# Shaping a nanobody against a DUF2867 protein

The starting design is a 120-residue nanobody that sits across a short helix, the following loop and nearby strands of its target, a DUF2867 domain-containing protein from Actinomycetes. All structures and outcomes here are computed predictions, not laboratory measurements.

Target sequence: MTDPVARPRVADRVRHIPVPPAAHALSTLPRIDYENAVLAEPDPAPDRTALRWARAVLEDADAETRQALTQGWTSLGLALAPAGSDGHVLGWRVRGSTPDAVLLAADATRGLRGELLFQRAQGTLLLACFIRLDDDAARALWAQVESHHPQVMHRLLEQAVSRAT

Starting nanobody: QVKLQQSGGGLVQPGGSLRLSCAASESISGPYAMGWYRQAPGNQRELVATISSSGFLMYADSVKGRFTISRDNAKNTVYLQMNNLEPGDTAVYYCNLRIVVSYSQRKEYWGQGTQVTVSS

Computed backbone of the complex, before any changes:
């Protein structure tokens, strides 16, 4: 048994993965032009529903992070509800929810549509993002953020796991 | 090639109920989602409800609490129970099946569509 005090850092327990097929099947987008997934293995893993995890990742982030996220999403043309809106998580509409999975969606204002999926299983938490790009303007806009998007997702999940452990 | 056979639909008064069925011609192995989309004239097709192979349920906000999707795996069939129907529910309802066949690849199948009309 390794020394419990010397547990791996949170960064070592959060990793990029290909989107699992079961998660991919949950997207309602008719075509997925970009997808990304990050998997966390919290230790210990709190007994939280997927919706509670989604709120922990997005709404319990500090104010500067929440502002940067919502400004970034709005700049991409995602239509978000005001913070705190019923049936939403940080402005994303809840499309479907079970204890084990929640799908969040935001409509396009400029040809870019997005979904965020939070899924728990066996002590793990998955965060996946699905993006549809309807025209050249949306593709150009997404191209400006695409290379950094995986690091943003990784950091969000890492910080949420750190807060929970 | 999977085929989807829809049944149900028709004309009802506001506040009425209908049940739609959609049978797949064969059992589906692997991850999938199956359910219903609808389209009114002049509008884009919109999600109504789906159920995944793992039992994940999705509903449009406009139908939550009124519609219930369910699945009978022995019959490869999904059902949509529609209660408290409103004129805004008037549309052609399409059964949809999406099967994940590899990483970023899905096959998608559609039923023939059935008209639901809610009229006073």
């Amino acid at each position: 048994m390794t020394d419990p005090v010397a547990r791996p850092r949170v960064a070592d327990r959060v990793r990029h993965i290909p989107v699992p097929p079961a998660a991919h099947a949950l997207s309602t987008l008719p075509r997925i032009d970009y997808e990304n997934a990050v998997l966390a293995e919290p230790d210990p893993a709190p007994d939280r529903t997927a919706l509670r995890w989604a709120r922990a990742v997005l709404e319990d982030a500090d104010a500067e992070t929440r502002q940067a996220l919502t400004q970034g999403w709005t700049s991409l043309g995602l239509a978000l509800a005001p913070a705190g809106s019923d049936g939403h998580v940080l402005g994303w509409r809840v499309r479907g929810s079970t204890p084990d999975a929640v799908l969040l969606a935001a409509d396009a204002t400029r040809g870019l549509r997005g979904e965020l999926l939070f899924q728990r299983a066996q002590g793990t938490l998955l965060l996946a993002c699905f993006i549809r790009l309807d025209d050249d303007a949306a593709r150009a806009l997404w191209a400006q953020v695409e290379s950094h998007h995986p690091q943003v997702m990784h950091r969000l999940l890492e910080q949420a796991v750190s807060r929970a452990t | 090639q999977v085929k989807l056979q829809q049944s149900g639909g028709g004309l009802v008064q506001p506040g009425g109920s209908l049940r739609l069925s959609c049978a797949a011609s064969e059992s589906i192995s692997g991850p999938y989602a199956m359910g219903w989309y609808r389209q009114a004239p002049g509008n884009q097709r919109e999600l109504v409800a789906t159920i995944s192979s793992s039992g994940f349920l999705m509903y449009a906000d406009s139908v939550k609490g009124r519609f219930t999707i369910s699945r009978d795996n022995a019959k490869n069939t999904v059902y949509l129970q529609m209660n408290n129907l409103e004129p805004g529910d008037t549309a052609v309802y399409y059964c949809n099946l999406r099967i994940v066949v590899s990483y970023s690849q899905r096959k998608e199948y559609w039923g023939q569509g059935t008209q639901v009309t809610v009229s006073s």

Numbering runs sequentially along each chain, without an antibody scheme, and residues belong to the binder unless marked as the target's.

P31 in CDR1 and V100 in CDR3 rest on the helix, while F56 in CDR2 lies between target L26 and the strands. R106 hydrogen-bonds to the target loop's backbone and S104 to target E35. In the framework, D61 forms a salt bridge with target R93.

## The helix and its surroundings

The first variant is S52W+V100W. S52 grazes target L26, and V100 packs against target P21, H24 and A25. The result is a far poorer predicted binder than the start, with no reliable pose. One or both tryptophans may be too large for the available space.

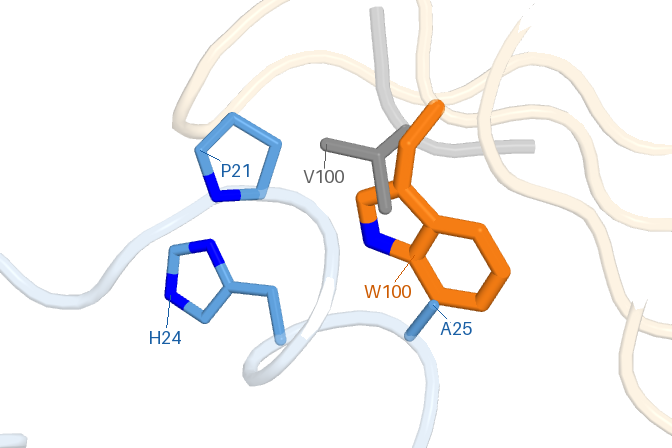
V100W beside target P21, H24 and A25, with the old side chain gray, the new one orange and target residues blue. Dashes in these pictures mark polar contacts in a single prediction; the text goes by what most predictions agree on, which may be fewer bonds.

Y32K+S104A replaces a tyrosine that brushes target A25 and the serine bonded to target E35. This is a poorer predicted binder. K32 keeps the marginal contact, while A104 has no hydroxyl to make the bond. That loss need not be the cause, since removing the aromatic ring could also unsettle CDR1.

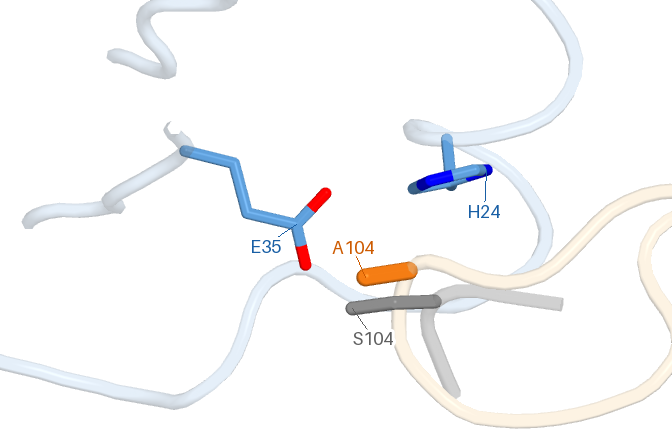
S104A with target H24 and E35.

In P31N+L57I+S102A, the original proline lies against target P21 and A22, L57 skims target G96, S97 and T98, and S102 has no stable contact. The variant is a better predicted binder and becomes the running best. N31 keeps the proline's partners, and R106 gains a hydrogen bond to the backbone of target P30, perhaps through a small adjustment of CDR3.

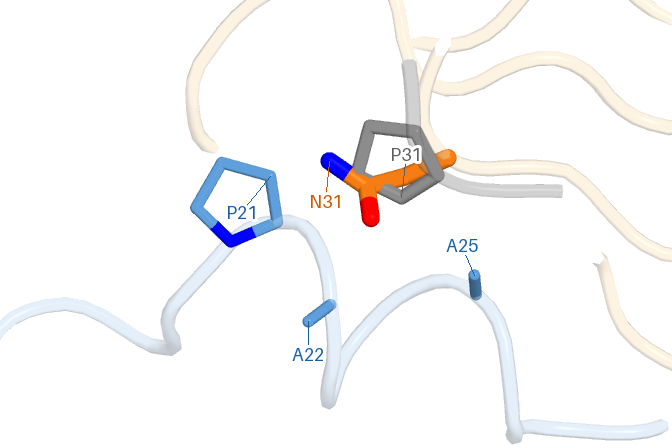
P31N near target P21, A22 and A25.

S52L+Y103W enlarges both the serine beside target L26 and the tyrosine covering target P18, V19 and P21. A far poorer predicted binder results, and it cannot be placed with confidence. Enlargement at position 52 is shared with the first variant, which suggests crowding there.

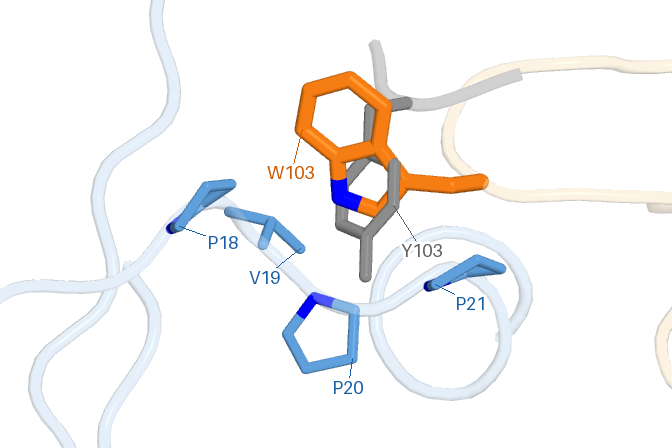
Y103W alongside target P18, V19, P20 and P21.

## The target loop and strands

T50R+Q105R puts arginines in place of T50, in light contact with target T28, and Q105, which has no steady partner. The pair gives a better predicted binder and is carried forward. R50 packs against target T28, while R105 stays unengaged. R98 bonds to the backbone of target L29 and Y103 reaches target P20, although R106 loses its bonds to target L29 and P30. The added packing may outweigh that loss.

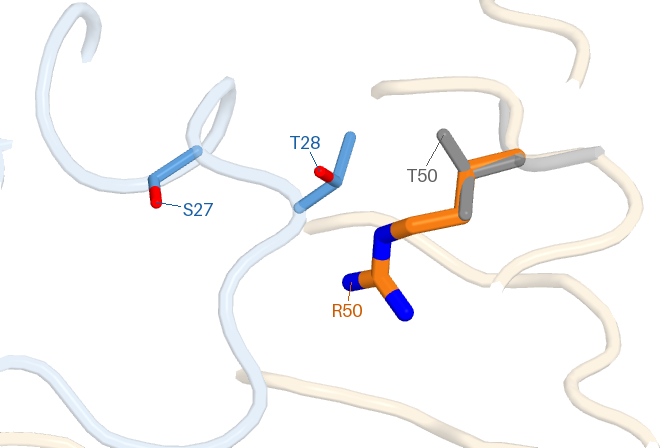
T50R with target S27 and T28.

Next comes M58V+I99V+Y103P. M58 touches target L26, T28 and L103, I99 has no lasting contact, and Y103 spans target P18 to P21. This is a better predicted binder and the new running best. V58 meets target T28 and R95, and P103 retains target P18 and P21. R50 bonds to the backbone of target A25 and D61 gains a salt bridge with target R95, while S104 loses its bond to target E35. Smaller side chains may let the surfaces settle together differently.

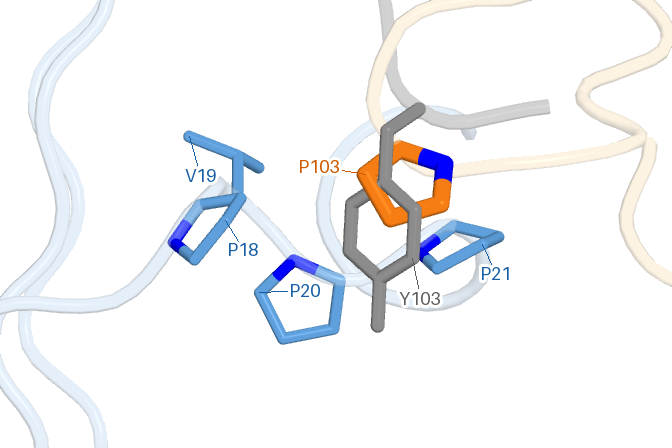
Y103P alongside target P18, V19, P20 and P21.

S52W+V58H+Y59E alters CDR2, where S52 borders target L26, V58 rests on target T28 and R95, and Y59 grazes that same arginine. The variant is a far poorer predicted binder and lacks a dependable pose. Bulk at position 52 is again a plausible cause, though the other substitutions may contribute.

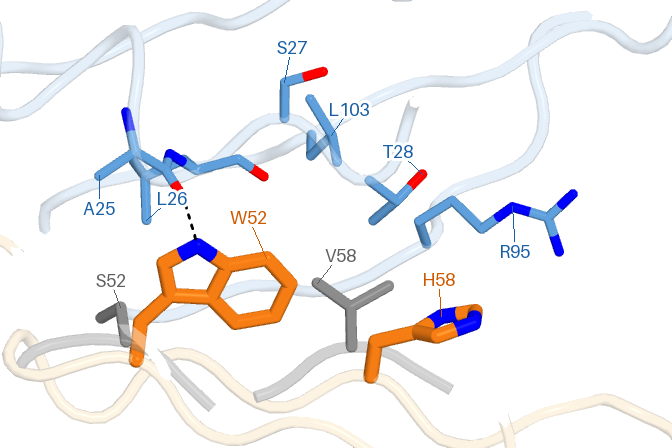
S52W and V58H among target A25, L26, S27, T28, R95 and L103.

F56Y+P103G+R106M changes the ring lying on target L26 and the strands, the proline on target P18 and P21, and the arginine bonded to target H24. Together they make a far poorer predicted binder. Y56 adds hydrogen bonds to the backbone of target G96 and L103, but G103 disengages, M106 keeps only packing, and N31 and V100 lose helix contacts. The new bonds apparently cannot compensate for a looser hold on the helix.

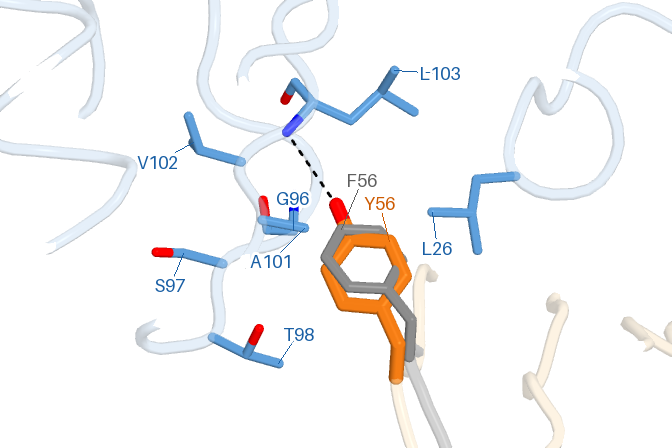
F56Y with target L26, G96 to T98 and A101 to L103.

In R98K+A102D+R106F, the outgoing R98 bonds to the backbone of target S27 and L29, A102 brushes target P21, and R106 bonds to target H24. The outcome is a poorer predicted binder. K98 turns to target H24 and A25, D102 remains peripheral, and F106 lies against target P21 and H24. V100 exchanges target H24 and A25 for target A22. Neither lysine nor phenylalanine reproduces arginine's broad array of hydrogen-bond donors, which may explain the decline.

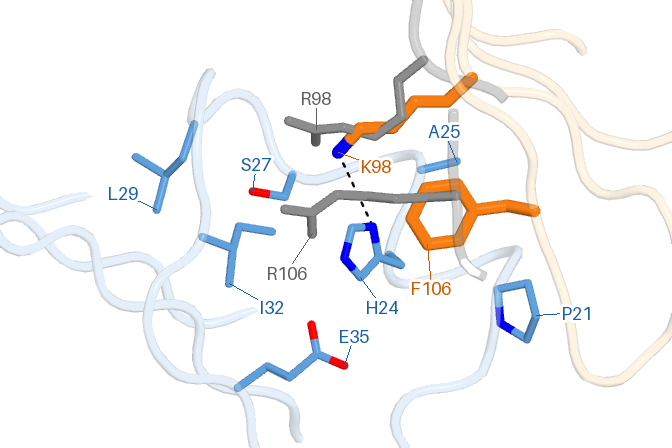
R98K and R106F near target P21, H24, A25, S27 and L29.

## Where helix and loop meet

A33M+R50T lengthens an alanine that just reaches target A25 and removes the arginine that bonds to that residue's backbone and packs against target T28. The variant is a better predicted binder, and both substitutions are kept. M33 packs against target L26, while T50 has no steady contact and Y37 releases the target loop. S104 regains its bond to target E35, and R106 its bonds to the backbone of target S27 and L29. Nonpolar packing and restored bonds probably help, and R50 is evidently dispensable in this setting.

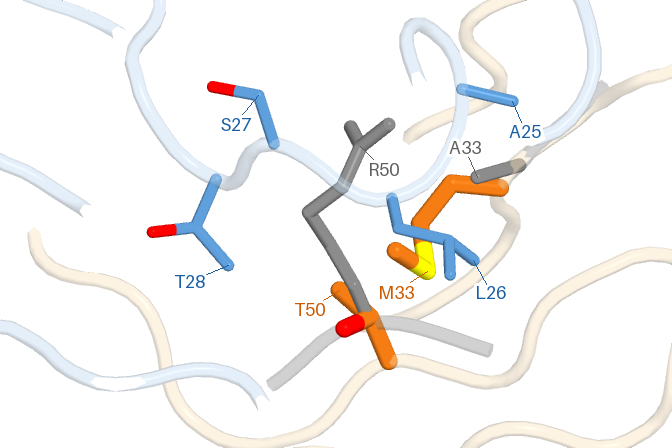
R50T and A33M with target A25, L26, S27 and T28.

G30N+N31P+P103I involves N31, on target P21 and A22, and two residues currently without stable contacts. It is an equally good predicted binder, more or less, so the running best stands. P31 keeps the same partners, I103 reaches target P21, and R106 adds a bond to the backbone of target P30. These extra contacts bring no evident benefit.

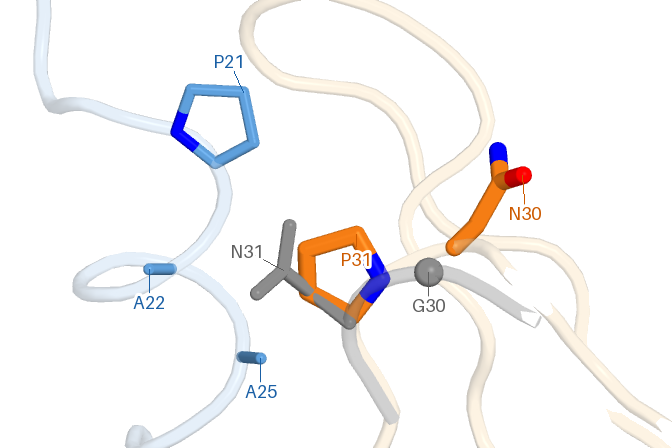
N31P and G30N near target P21, A22 and A25.

N31D+V100L modifies the asparagine on target P21 and A22 and the valine on target P21, H24 and A25. This proves a far poorer predicted binder. D31 keeps its contacts, L100 loses target A25, and M33 gains target S27 and T28. Such modest changes hardly explain the drop, although a charge against nonpolar residues or an ill-fitting leucine could be costly.

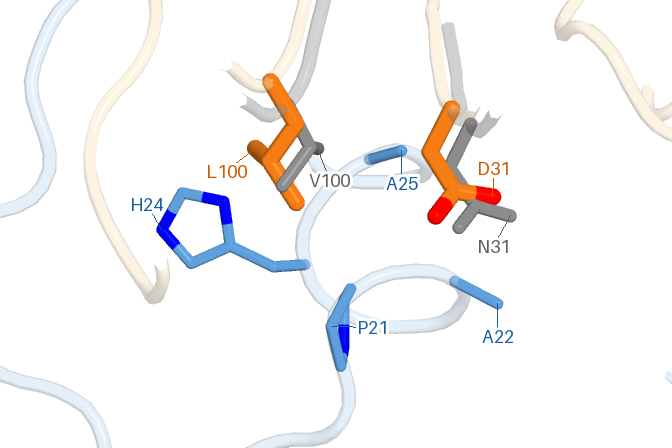
N31D and V100L beside target P21, A22, H24 and A25.

Y59L+R106I replaces a tyrosine skimming target R95 and the arginine that packs against target H24 and I32 while bonding to the loop backbone. It is a far poorer predicted binder than the running best. L59 remains marginal, and I106 retains only target H24. R98 picks up a bond to the backbone of target L29, but this seems insufficient to replace R106.

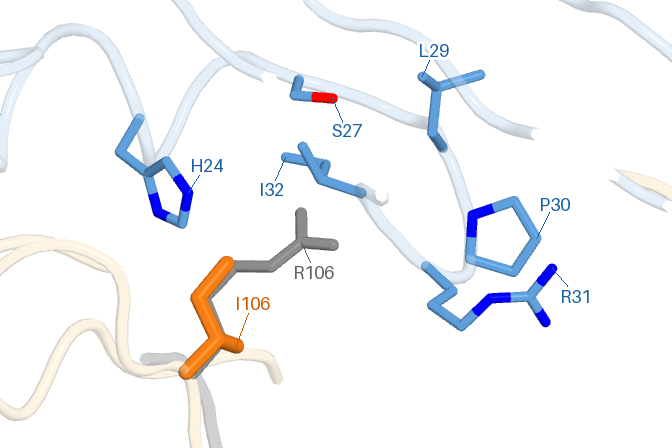
R106I with target H24, S27 and L29 to I32.

Y32I+V58I+R106V changes that same arginine, along with Y32 at the edge of target A25 and V58 on target T28 and R95. The result is a far poorer predicted binder. The pose shifts, with I32 on target A25, I58 adding target L103, and V106 on target P21 and H24. Y37 and Q44 find new hydrogen bonds, but N31 and V100 lose helix contacts. R106 may therefore help set the binder's orientation.

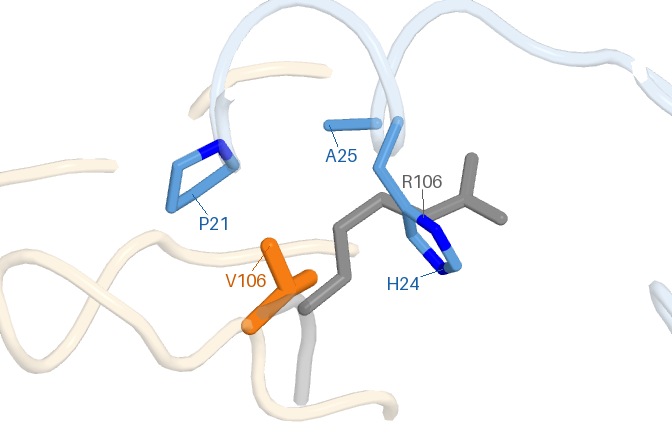
R106V near target P21, H24 and A25, with the old binder laid onto the new pose.

S52L+R106F combines substitutions at the serine beside target L26 and the arginine bonded to the loop. The variant is a far poorer predicted binder, with no trustworthy pose. Crowding and lost hydrogen bonds could both be responsible.

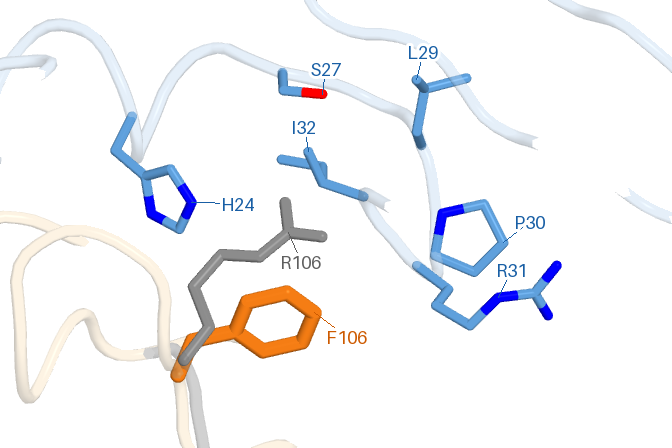
R106F with target H24, S27 and L29 to I32, the variant laid onto the earlier design's pose.

In N31P+S104G+R105K, the outgoing N31 rests on target P21 and A22, S104 bonds to target E35, and R105 grazes target H24. The variant is a comparable predicted binder and is not adopted. P31 and K105 preserve the earlier contacts, while G104 loses the hydrogen bond, suggesting that this bond is not essential.

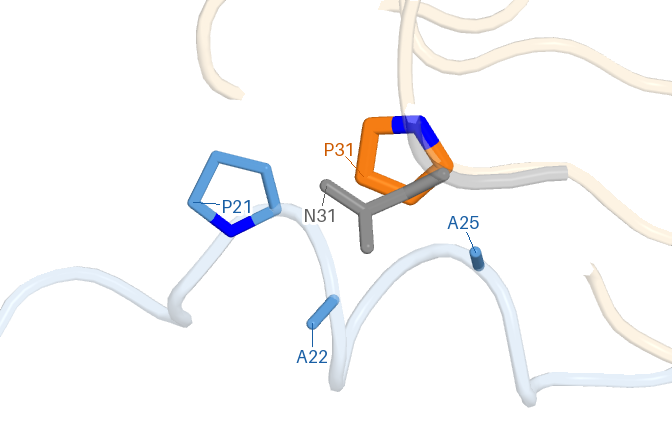
N31P beside target P21, A22 and A25.

## The whole interface

The overall best design emerges from the A33M+R50T step and is a far better predicted binder than the start, with a confidently modelled interface. It carries P31N+A33M+L57I+M58V+I99V+S102A+Y103P+Q105R, with position 50 back to threonine.

Final nanobody: QVKLQQSGGGLVQPGGSLRLSCAASESISGNYMMGWYRQAPGNQRELVATISSSGFIVYADSVKGRFTISRDNAKNTVYLQMNNLEPGDTAVYYCNLRVVVAPSRRKEYWGQGTQVTVSS

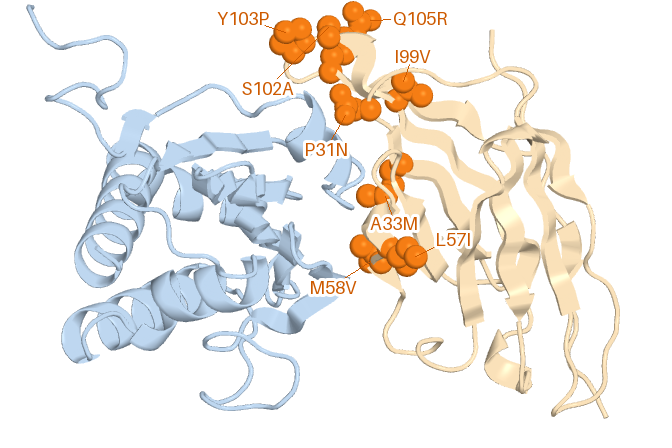
The final complex, with the target pale blue, the binder pale orange and side chains that differ from the start shown as orange spheres.

Because substitutions always come in groups, individual preferences remain inferences. On the target helix, the predictions favor compact, uncharged side chains (asparagine or proline at 31 and valine at 100), together with methionine at 33 against target L26. Over the strands they favor nonpolar F56 and V58, with acidic D61 facing target R93. At the loop they favor R98 against target P30 and especially R106, whose long side chain both packs and donates hydrogen bonds to the backbone. Positions 103 and 104 appear more tolerant.

The predictions argue against enlarging S52 or V100, making position 106 nonpolar and, more tentatively, placing a negative charge at 31. They favor a binder that holds the helix and loop together over one that trades this fit for extra contacts elsewhere.